Designing a minibinder against a pectate lyase-like protein

A phenylalanine, carried on a surface loop, was the landmark of this site. It belonged to our target, a parallel beta helix pectate lyase-like protein from Agrococcus, and the binder facing it was a 64-residue chain with three helices. Every structure here was computed, and every verdict came from a prediction about the interface, with no affinity ever measured.

The target sequence: MTTLVALGATLLPATAATAAPAVIDRPASVATSMPGASNTGVPSGVALRVHRGNMVITRAGTVISGLDIYGSVDVRAANVTIRNSIIRGDSAGTHDFLVRSASNAASLRIYDSTLRASKSTYRVNGLRGWNIDATRLEISHVIDPAHFWGSGNVQLRNSWLHDNLHYASDPGWNGGPSHDDSIQIQSGSGYWITGNRIEDANNAGIMITQDAGRVSNVMIRDNFLDGGGCTVNLHDKGKGQFQNIDIVGNIFGANSVFNCQIIRTAGDITATGNTTVTGKAMRINLH

The starting binder: DKLAALIKDLQILAILAYDYTDLDVDEFIDELVKKHPDFTRDEIKALAEIVMAKRKAYQEARKQ

Co-folded model of the target and the binder:
């Protein structure tokens, strides 16, 4: 008499590991989502066509894709897209930007692109303007990787700003040193600076002033922030206190000159959940 | 060299302190003392005064 009881153990399905969102090619984990050479700039394997000369974009809805641009791009129209491209600036140094969108008629979406000056000069900056939605950029070999003013309305996400130019004797500063900031904000409302790696600034990683007008509604969240004398510098310039600046969940590197993560003026500035790579407490100084 | 590294840091201090007028620089000098062990605090402070005086002269020239 053969009694065969094959009782398969009912295996509960293993709890499914939470996968990265399906809309993202790159993992979202802190270790694998840290912006760097593998996940910012023009993706590897993209075929590029060479374009020589500066570009002025005047047609709404223009798409720039798959170009290696030996020139600068000046956006003067709405709904312009730049993707999968390298922008190197012009060799004559006629512009102080690699990409600019600096008019109220303009709006720019830029992603998966490399901004890197091919000729190092004291004049060249990276991405400049307002009404900009920027993601997965690599910006390097410029004085200021990013400079925003006007009305604001800027998103900068998951980008790598590094290797800033700095001149000990800068003609633009009457022979004094360069004032290189990785991100400079000077006016406007609605700034989201999230998930970036910002390093190698000599003056500040993020500089916010009111030199071009009042500033409000700034979110600085989930970034790696390093460099500067103080890494984040917020100065209202006596033009009224800042309104609604949040500095949340950032990791501060060890390379601020003065061991100073934030220096600020009074006002509506909240800093919460920020940590340092050294494990030491955040140092926040007042102007 | 070691002096050039200190001068670069002092130039950053001078920009921070002078361009934003109300800064108490002694705390930042203390951090430079830690970072530049080949120099005494008195040496760093004396150099800081020289660098800040040059920055002040630059700023006064810009007002012209």
């Amino acid at each position: 008499m053969t009694t065969l009881v094959a009782l398969g153990a009912t295996l509960l399905p293993a709890t499914a590991a939470t996968a990265a969102p399906a809309v993202i090619d790159r993992p979202a984990s802190v270790a694998t989502s840290m912006p760097g050479a593998s996940n910012t700039g023009v993706p590897s394997g993209v075929a590029l066509r060479v374009h020589r000369g500066n570009m002025v974009i005047t047609r709404a809805g223009t798409v720039i894709s798959g170009l290696d641009i030996y020139g600068s791009v000046d956006v003067r129209a709405a709904n312009v897209t730049i993707r999968n491209s390298i922008i190197r600036g012009d060799s004559a140094g006629t512009h102080d930007f690699l990409v600019r969108s600096a008019s109220n008629a303009a709006s720019l979406r830029i992603y998966d692109s490399t901004l890197r000056a091919s000729k190092s000069t004291y004049r060249v900056n990276g991405l400049r303007g307002w009404n900009i939605d920027a993601t997965r950029l690599e910006i390097s070999h410029v004085i200021d990787p990013a400079h925003f003013w006007g009305s604001g309305n800027v998103q900068l996400r998951n980008s790598w700003l590094h290797d800033n130019l700095h001149y000990a004797s800068d003609p633009g500063w009457n022979g004094g040193p360069s004032h290189d900031d990785s991100i400079q904000i000077q006016s406007g409302s609605g700034y989201w600076i999230t998930g970036n790696r910002i390093e190698d600034a000599n003056n500040a990683g993020i500089m916010i002033t009111q030199d071009a007008g009042r500033v409000s509604n700034v979110m600085i969240r989930d970034n790696f922030l390093d460099g500067g004398g103080c890494t984040v510098n917020l100065h209202d310039k006596g033009k009224g206190q800042f309104q609604n600046i949040d500095i949340v969940g950032n990791i501060f590197g060890a390379n601020s000159v003065f061991n100073c993560q934030i220096i600020r003026t009074a006002g509506d500035i909240t800093a919460t959940g920020n940590t340092t790579v050294t494990g030491k407490a955040m140092r926040i100084n007042l102007h | 060299d070691k002096l050039a590294a200190l001068i670069k840091d002092l130039q950053i201090l001078a920009i921070l302190a002078y361009d934003y007028t109300d800064l108490d620089v002694d705390e930042f000098i203390d951090e430079l003392v830690k970072k530049h062990p080949d120099f005494t605090r008195d040496e760093i402070k004396a150099l800081a005064e020289i660098v800040m005086a040059k920055r002040k002269a630059y700023q006064e020239a810009r007002k012209q």

That phenylalanine was the target's Phe258, and the binder's Ile12, Leu13, Leu16, Phe28 and Leu32 gathered around it. The binder's third helix lay against the target loop running from Trp173 to His179, while its second helix offered acidic side chains to the target's Arg283. Throughout, residues numbered up to 64 are the binder's, and higher numbers are the target's. Each trial was built on the working design, the best one so far, and judged against it.

Trial 1. We began with Tyr20→Arg + Glu27→Tyr + Glu31→Ser + Tyr58→Trp. Tyr20 had rested against the target's Met207, His235, Lys237 and His287, both glutamates had formed salt bridges with Arg283, and Tyr58 had lain on Trp173 and Asn174. The calculation strongly disfavored the combination, and the starting design stayed. No reliable bound arrangement emerged. Removing both acidic partners of Arg283 while bringing a positive charge near Lys237 was a plausible cause, though no single swap could be blamed.

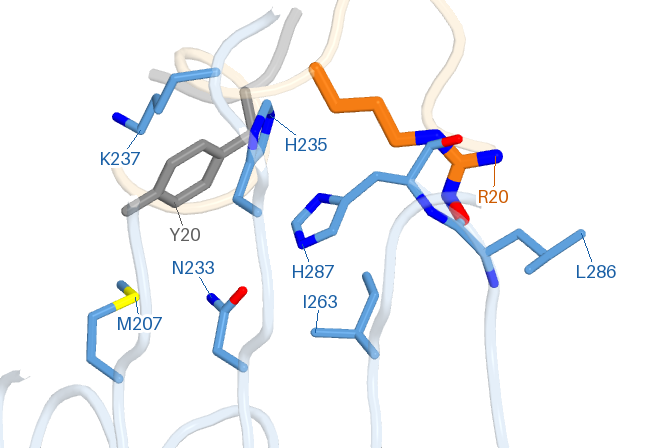
Tyr20→Arg is shown near the target's Met207, His235, Lys237 and His287, with the old side chain gray, the new one orange and target residues blue. Each close-up shows one of several predicted models, with close polar atoms joined by dashes; only those that persist from model to model count as bonds in the text.

Trial 2. Next came Asp19→Asn, in the first helix, where the aspartate had only grazed the target's His179. This was predicted to weaken binding greatly, and it was dropped. The model could no longer place the binder with confidence. Asparagine has nearly the shape of aspartate without its charge, so the charge may have mattered, but so faint a contact did not explain the result.

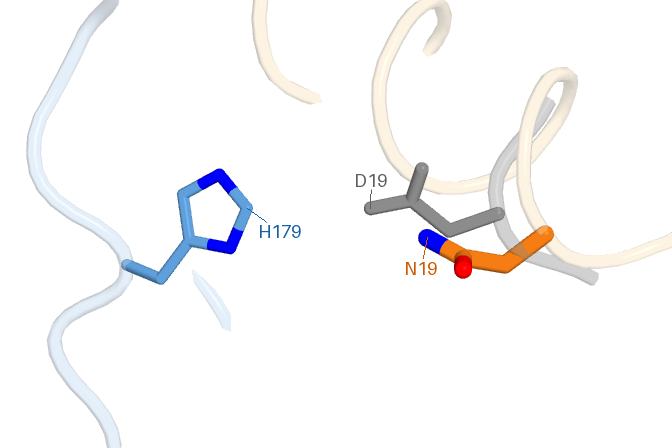
Asp19→Asn is shown beside the target's His179, with the variant laid onto the earlier pose.

Trial 3. Tyr58→Trp was then tried alone. From the third helix, the tyrosine had packed against the target's Trp173 and Asn174 and hydrogen-bonded to the backbone of Trp173. The swap was favored by the calculation and entered the working design. The tryptophan lay further along the loop, on Gly176 and Pro177; the binder's Ile15 also reached Pro177, while Arg55 lost its hydrogen bond to His179. Glycine leaves the backbone exposed and proline offers a nonpolar ring, so a broad aromatic face probably suited this stretch.

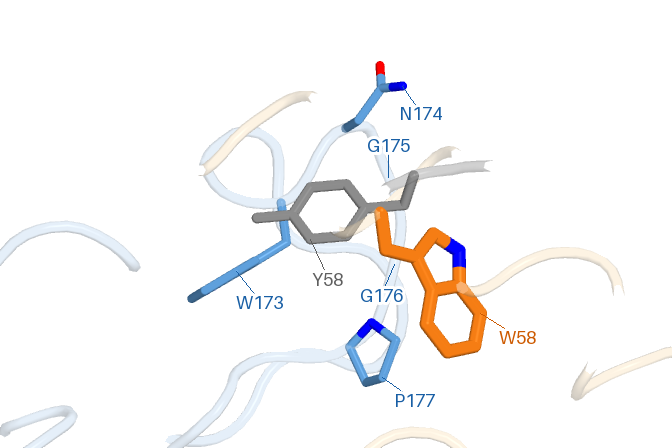
Tyr58→Trp is shown against the target loop from Trp173 to Pro177, with the old binder laid onto the new pose.

Trial 4. The swap Tyr20→Trp fell in the loop after the first helix, where the tyrosine was now touching the target's His235 and Lys237. Binding was predicted to strengthen, and the tryptophan was carried forward. It settled among the strand residues Asn233, Leu234, His235, Ile263, Arg264, Thr265 and His287, with a hydrogen bond to Asn233. Nearby, the binder's Asp22 gained a hydrogen bond to His287. The larger ring probably covered this surface more fully, while its NH could satisfy a polar neighbor.

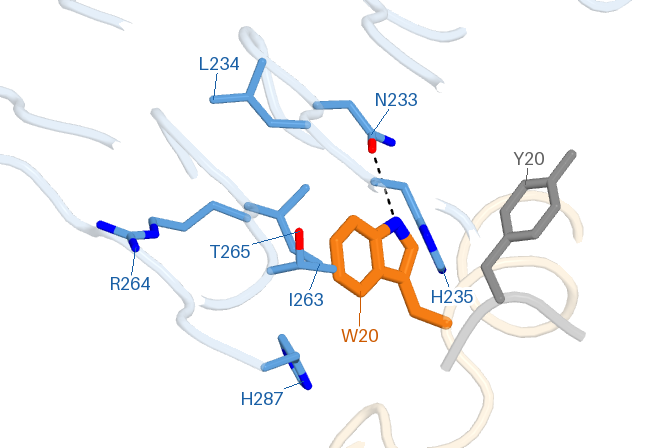
Tyr20→Trp is shown among the target's Asn233, His235, Ile263 and His287, with the old binder laid onto the new pose.

Trial 5. One position along was Thr21→Pro, replacing a threonine that had no lasting contact with the target. The calculation was indifferent, so threonine stayed. Proline made no steady contact either. Elsewhere, Asp22 let go of the target's His287 and Ile12 regained Asn202, and such small gains and losses may have cancelled.

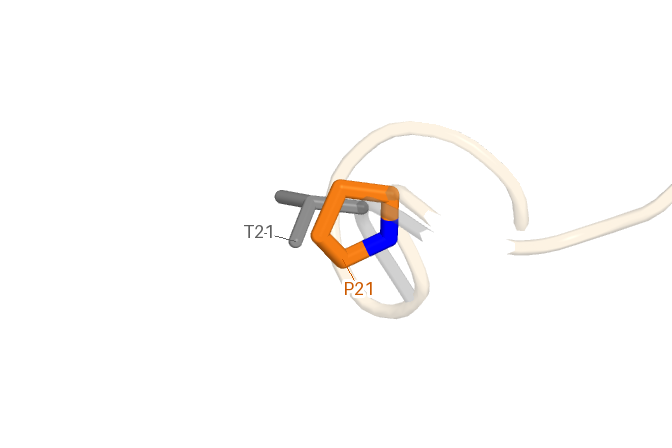
Thr21→Pro is shown, with no target residue close enough to draw.

Trial 6. Asp9→Asn altered a first-helix residue that had leaned on the target's Val257. Predicted binding was essentially unchanged, and the swap was not kept. Asparagine leaned on the same valine, which suggested that this contact did not need a charge. The same substitution had been costly at position 19, so its effect evidently depended on the surroundings.

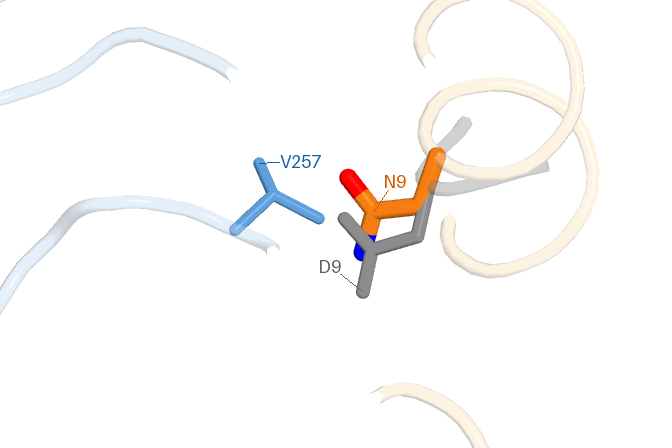
Asp9→Asn is shown next to the target's Val257.

Trial 7. With Lys8→Arg, the residue replaced had been hydrogen-bonding to the target's Asn202. The swap was neither favored nor disfavored, and lysine remained. Arginine kept the positive charge but found no steady partner, so that hydrogen bond probably contributed little.

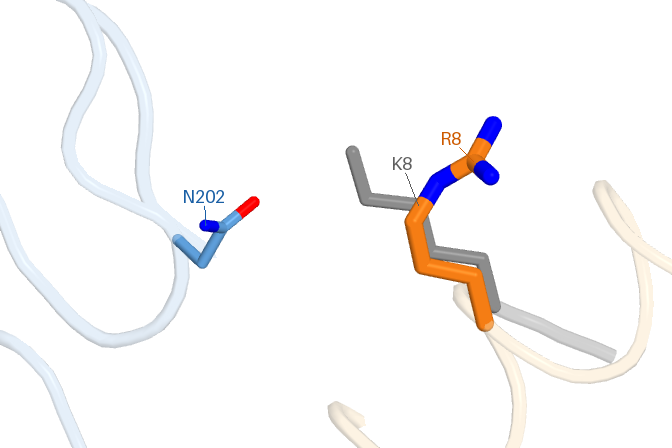
Lys8→Arg is shown near the target's Asn202.

Trial 8. This trial combined Leu23→Met + Asp24→Ser + Arg55→Lys + Arg62→His. Leu23 and Asp24 had only brushed the target around His287; both arginines had packed against Trp173, and Arg55 had also bonded to the backbone of Pro177. The set was disfavored by the calculation and left behind. Lys55 now bonded to His179 and His62 touched Asn174, so both had left Trp173, while Met23 and Ser24 offered little. The binder's unchanged Trp20 also lost its hold on Asn233. Either loss might have mattered, and the swaps could not be separated.

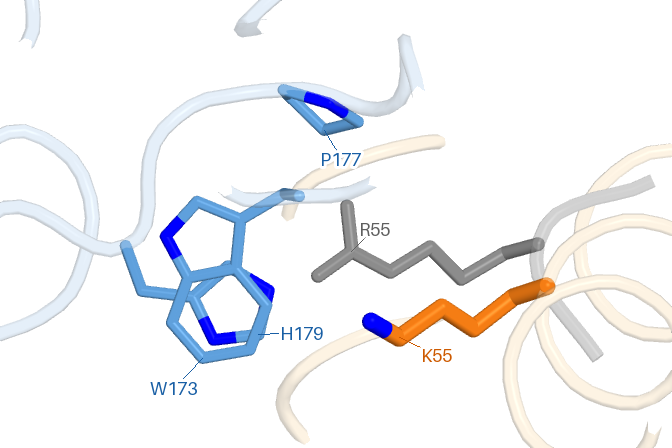
Arg55→Lys is shown with the target's Trp173, Pro177 and His179.

Trial 9. Then came Asp9→Ser + Leu23→Ile + Trp58→Lys + Arg62→Val. Asp9 had touched the target's Val257, Leu23 had skimmed Ile263 and His287, Trp58 had covered Gly176 and Pro177, and Arg62 had rested on Trp173. Together they were predicted to weaken binding sharply, and none was kept. Lys58 reached the backbone of Asn174, but the other new side chains made faint contact at most, and Trp20 slipped from Asn233 and Leu234. Losing the aromatic face at position 58 was one likely contributor.

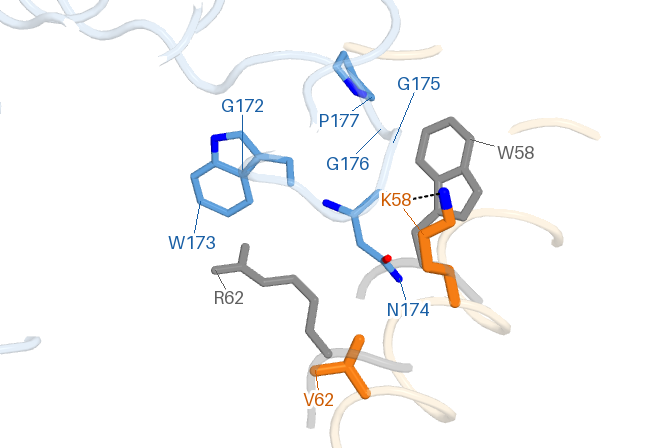
Trp58→Lys + Arg62→Val are shown along the target loop from Gly172 to Pro177.

Trial 10. Here the swaps were Leu32→Tyr + Val51→Ala + Arg55→Glu + Trp58→Tyr. Leu32 had packed against the target's Phe258, Val51 had made no steady contact, Arg55 had engaged Trp173 and Pro177, and Trp58 had lain on Gly176 and Pro177. The calculation favored this set, and all of it joined the working design. Tyr32 spanned Val257 and Phe258, Glu55 hydrogen-bonded to His179, and Ala51 stayed clear of the target. The restored Tyr58 covered Gly175, Gly176 and Pro177, rather than its original spot. Wider packing around Phe258 may have helped, but the credit belonged to the group, and tyrosine had not been shown to beat tryptophan on its own.

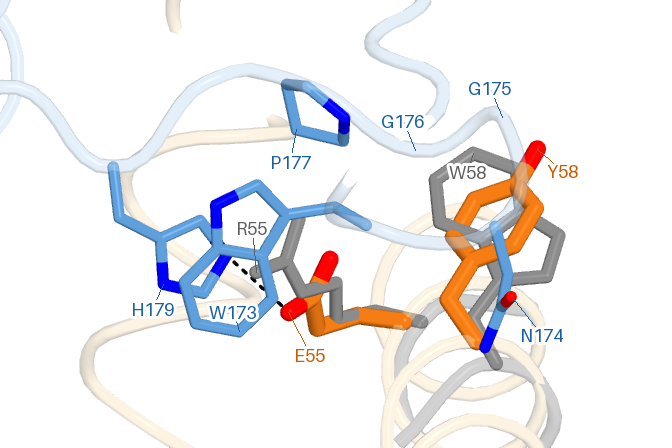
Trp58→Tyr + Arg55→Glu are shown beside the target's Gly175, Gly176, Pro177 and His179.

Trial 11. We turned to Lys8→His + Asp9→Trp + Leu23→Gln + Arg62→Leu. Lys8 had contacted the target's His166 and Asn202, Asp9 had met Val257, Leu23 had lightly touched Ile263 and His287, and Arg62 had held Trp173 and the backbone of Gly172. Predicted binding fell steeply, so the working design stood. The variant had no dependable docked position. A bulky tryptophan might have crowded Val257, although the other swaps could equally have contributed.

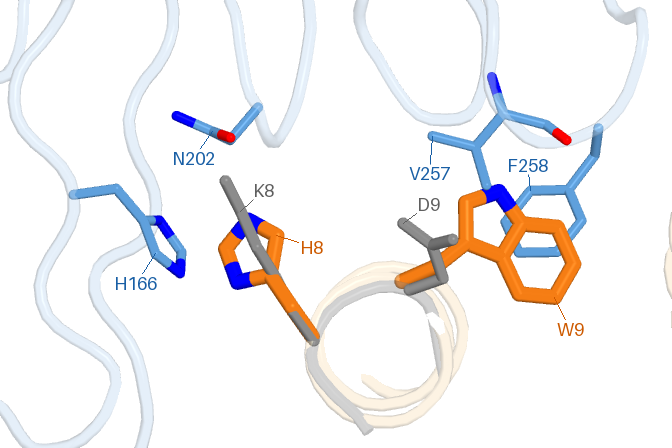
Lys8→His + Asp9→Trp are shown near the target's His166, Asn202 and Val257, with the variant laid onto the earlier pose.

Trial 12. Ile12→Asn changed a first-helix side chain that had packed against the target's Asn202 and Phe258. It was heavily disfavored by the calculation, and isoleucine stayed. No trustworthy complex was found. A polar amide is poorly suited to burial against a phenyl ring, and because this swap came alone, it gave the most direct evidence for a hydrophobic partner beside Phe258.

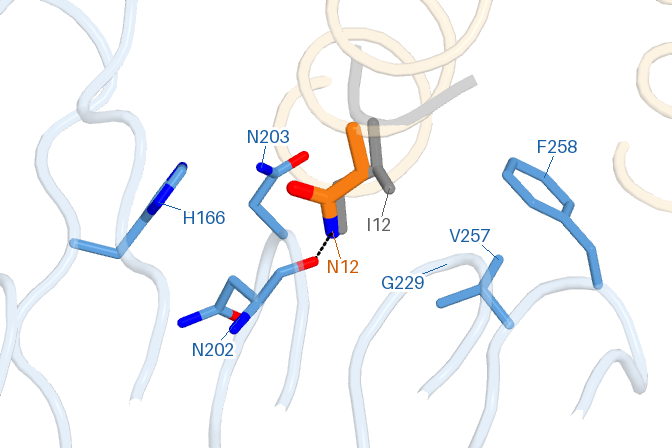
Ile12→Asn is shown with the target's Asn202, Val257 and Phe258.

Trial 13. The next set was Leu13→Tyr + Leu16→Lys + Asp22→Glu + Tyr58→Trp. Both leucines had pressed on the target's Phe258, with Leu16 also reaching Gly229 and Cys230; Asp22 had bonded to His287, and Tyr58 had covered Gly175 through Pro177. The prediction was for much weaker binding, and the set was discarded. The binder's placement became uncertain. Tryptophan had been accommodated at position 58 before, so suspicion fell more on the others, especially the charged lysine in a nonpolar patch.

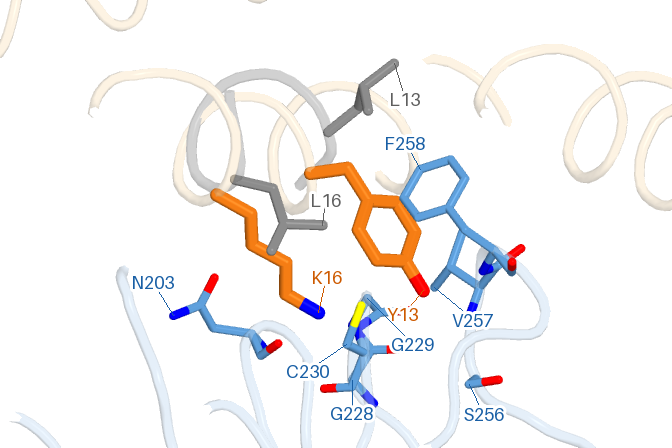
Leu16→Lys + Leu13→Tyr are shown near the target's Gly229, Cys230 and Phe258, with the variant laid onto the earlier pose.

Trial 14. Lys8→Gln + Trp20→Tyr + Phe28→Leu + Tyr58→Arg came next. Lys8 had touched the target's His166 and Asn202, Trp20 had occupied the strand surface around Asn233, Phe28 had packed against Cys230, Phe258, Cys260 and Asn285, and Tyr58 had lain over the glycines and Pro177. The calculation strongly disfavored the variant, which was set aside. It yielded no convincing pose. Aromatic surface had shrunk or vanished across the interface, and reversing the earlier gain at position 20 probably accounted for part of the loss.

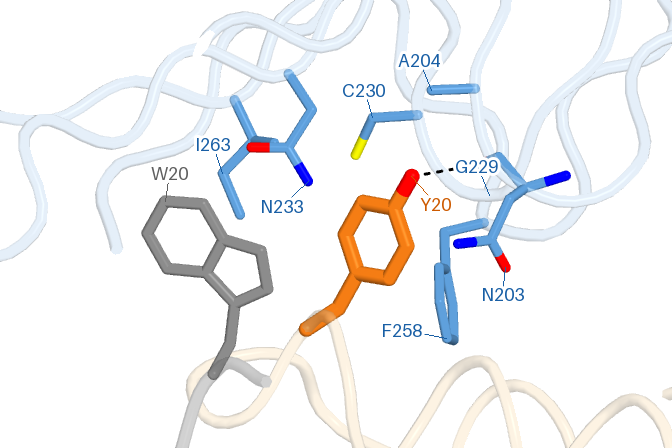
Trp20→Tyr is shown with the target's Cys230, Asn233, Phe258 and Ile263.

Trial 15. Arg62→Asn, near the binder's end, replaced an arginine that had lain on the target's Trp173 and bonded to the backbone of Gly172. The predicted strength of binding hardly moved, and arginine was retained. Asparagine hydrogen-bonded to Asn174 instead, while Ile15 picked up Pro177. This edge of the interface seemed to accept different polar contacts, which made leaving Trp173 a less persuasive explanation for earlier losses.

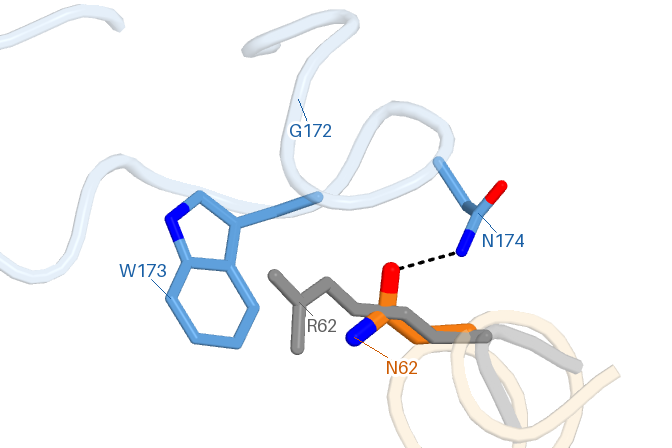
Arg62→Asn is shown beside the target's Gly172, Trp173 and Asn174.

Trial 16. Glu55→Asp shortened a side chain that had hydrogen-bonded to the target's His179. The calculation saw no real difference, and glutamate stayed. Aspartate made no steady contact, presumably for lack of reach. That bond therefore seemed dispensable, and was unlikely by itself to explain the gain in trial 10.

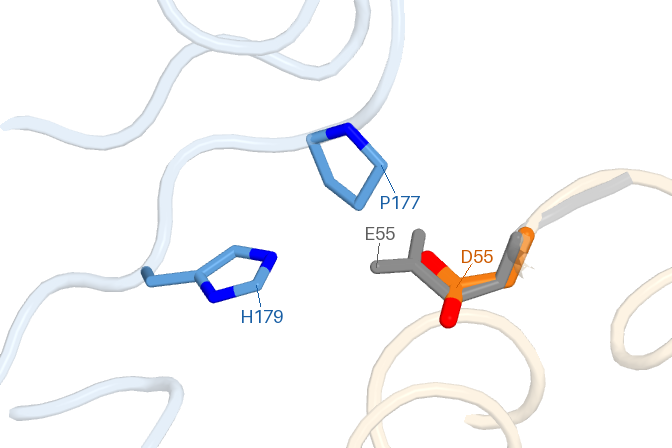
Glu55→Asp is shown near the target's Pro177 and His179.

The best design overall was the one from trial 10. It differed from the start by Tyr20→Trp + Leu32→Tyr + Val51→Ala + Arg55→Glu, with position 58 back at tyrosine. Its modelled interface was confident, and it was predicted to bind far better than the starting design.

The final binder: DKLAALIKDLQILAILAYDWTDLDVDEFIDEYVKKHPDFTRDEIKALAEIAMAKEKAYQEARKQ

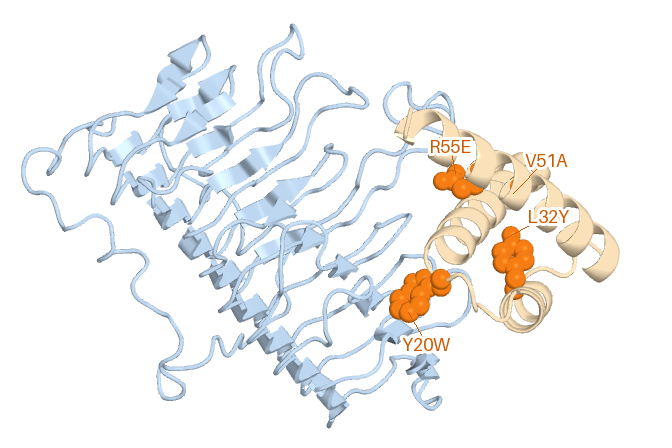
The whole final complex is shown with the target pale blue, the binder pale orange and the side chains that differ from the start as orange spheres.

So what did this target want? The predictions favored nonpolar packing around its Phe258, supplied by the binder's Ile12, Leu13, Leu16, Phe28 and Tyr32, with only Ile12 tested alone. They favored tryptophan at position 20, against the strands around Asn233 and His235, and an aromatic ring at position 58, over Gly176 and Pro177. The favored designs all kept Glu27 and Glu31 facing Arg283, though neither was changed in isolation. Positions 8, 9, 21, 55 and 62 each tolerated a single swap without gain. The things to avoid, by these predictions, were a polar residue at position 12, asparagine in place of Asp19 and, more tentatively, a charge at position 16 or the loss of the aromatic rings at positions 20, 28 and 58.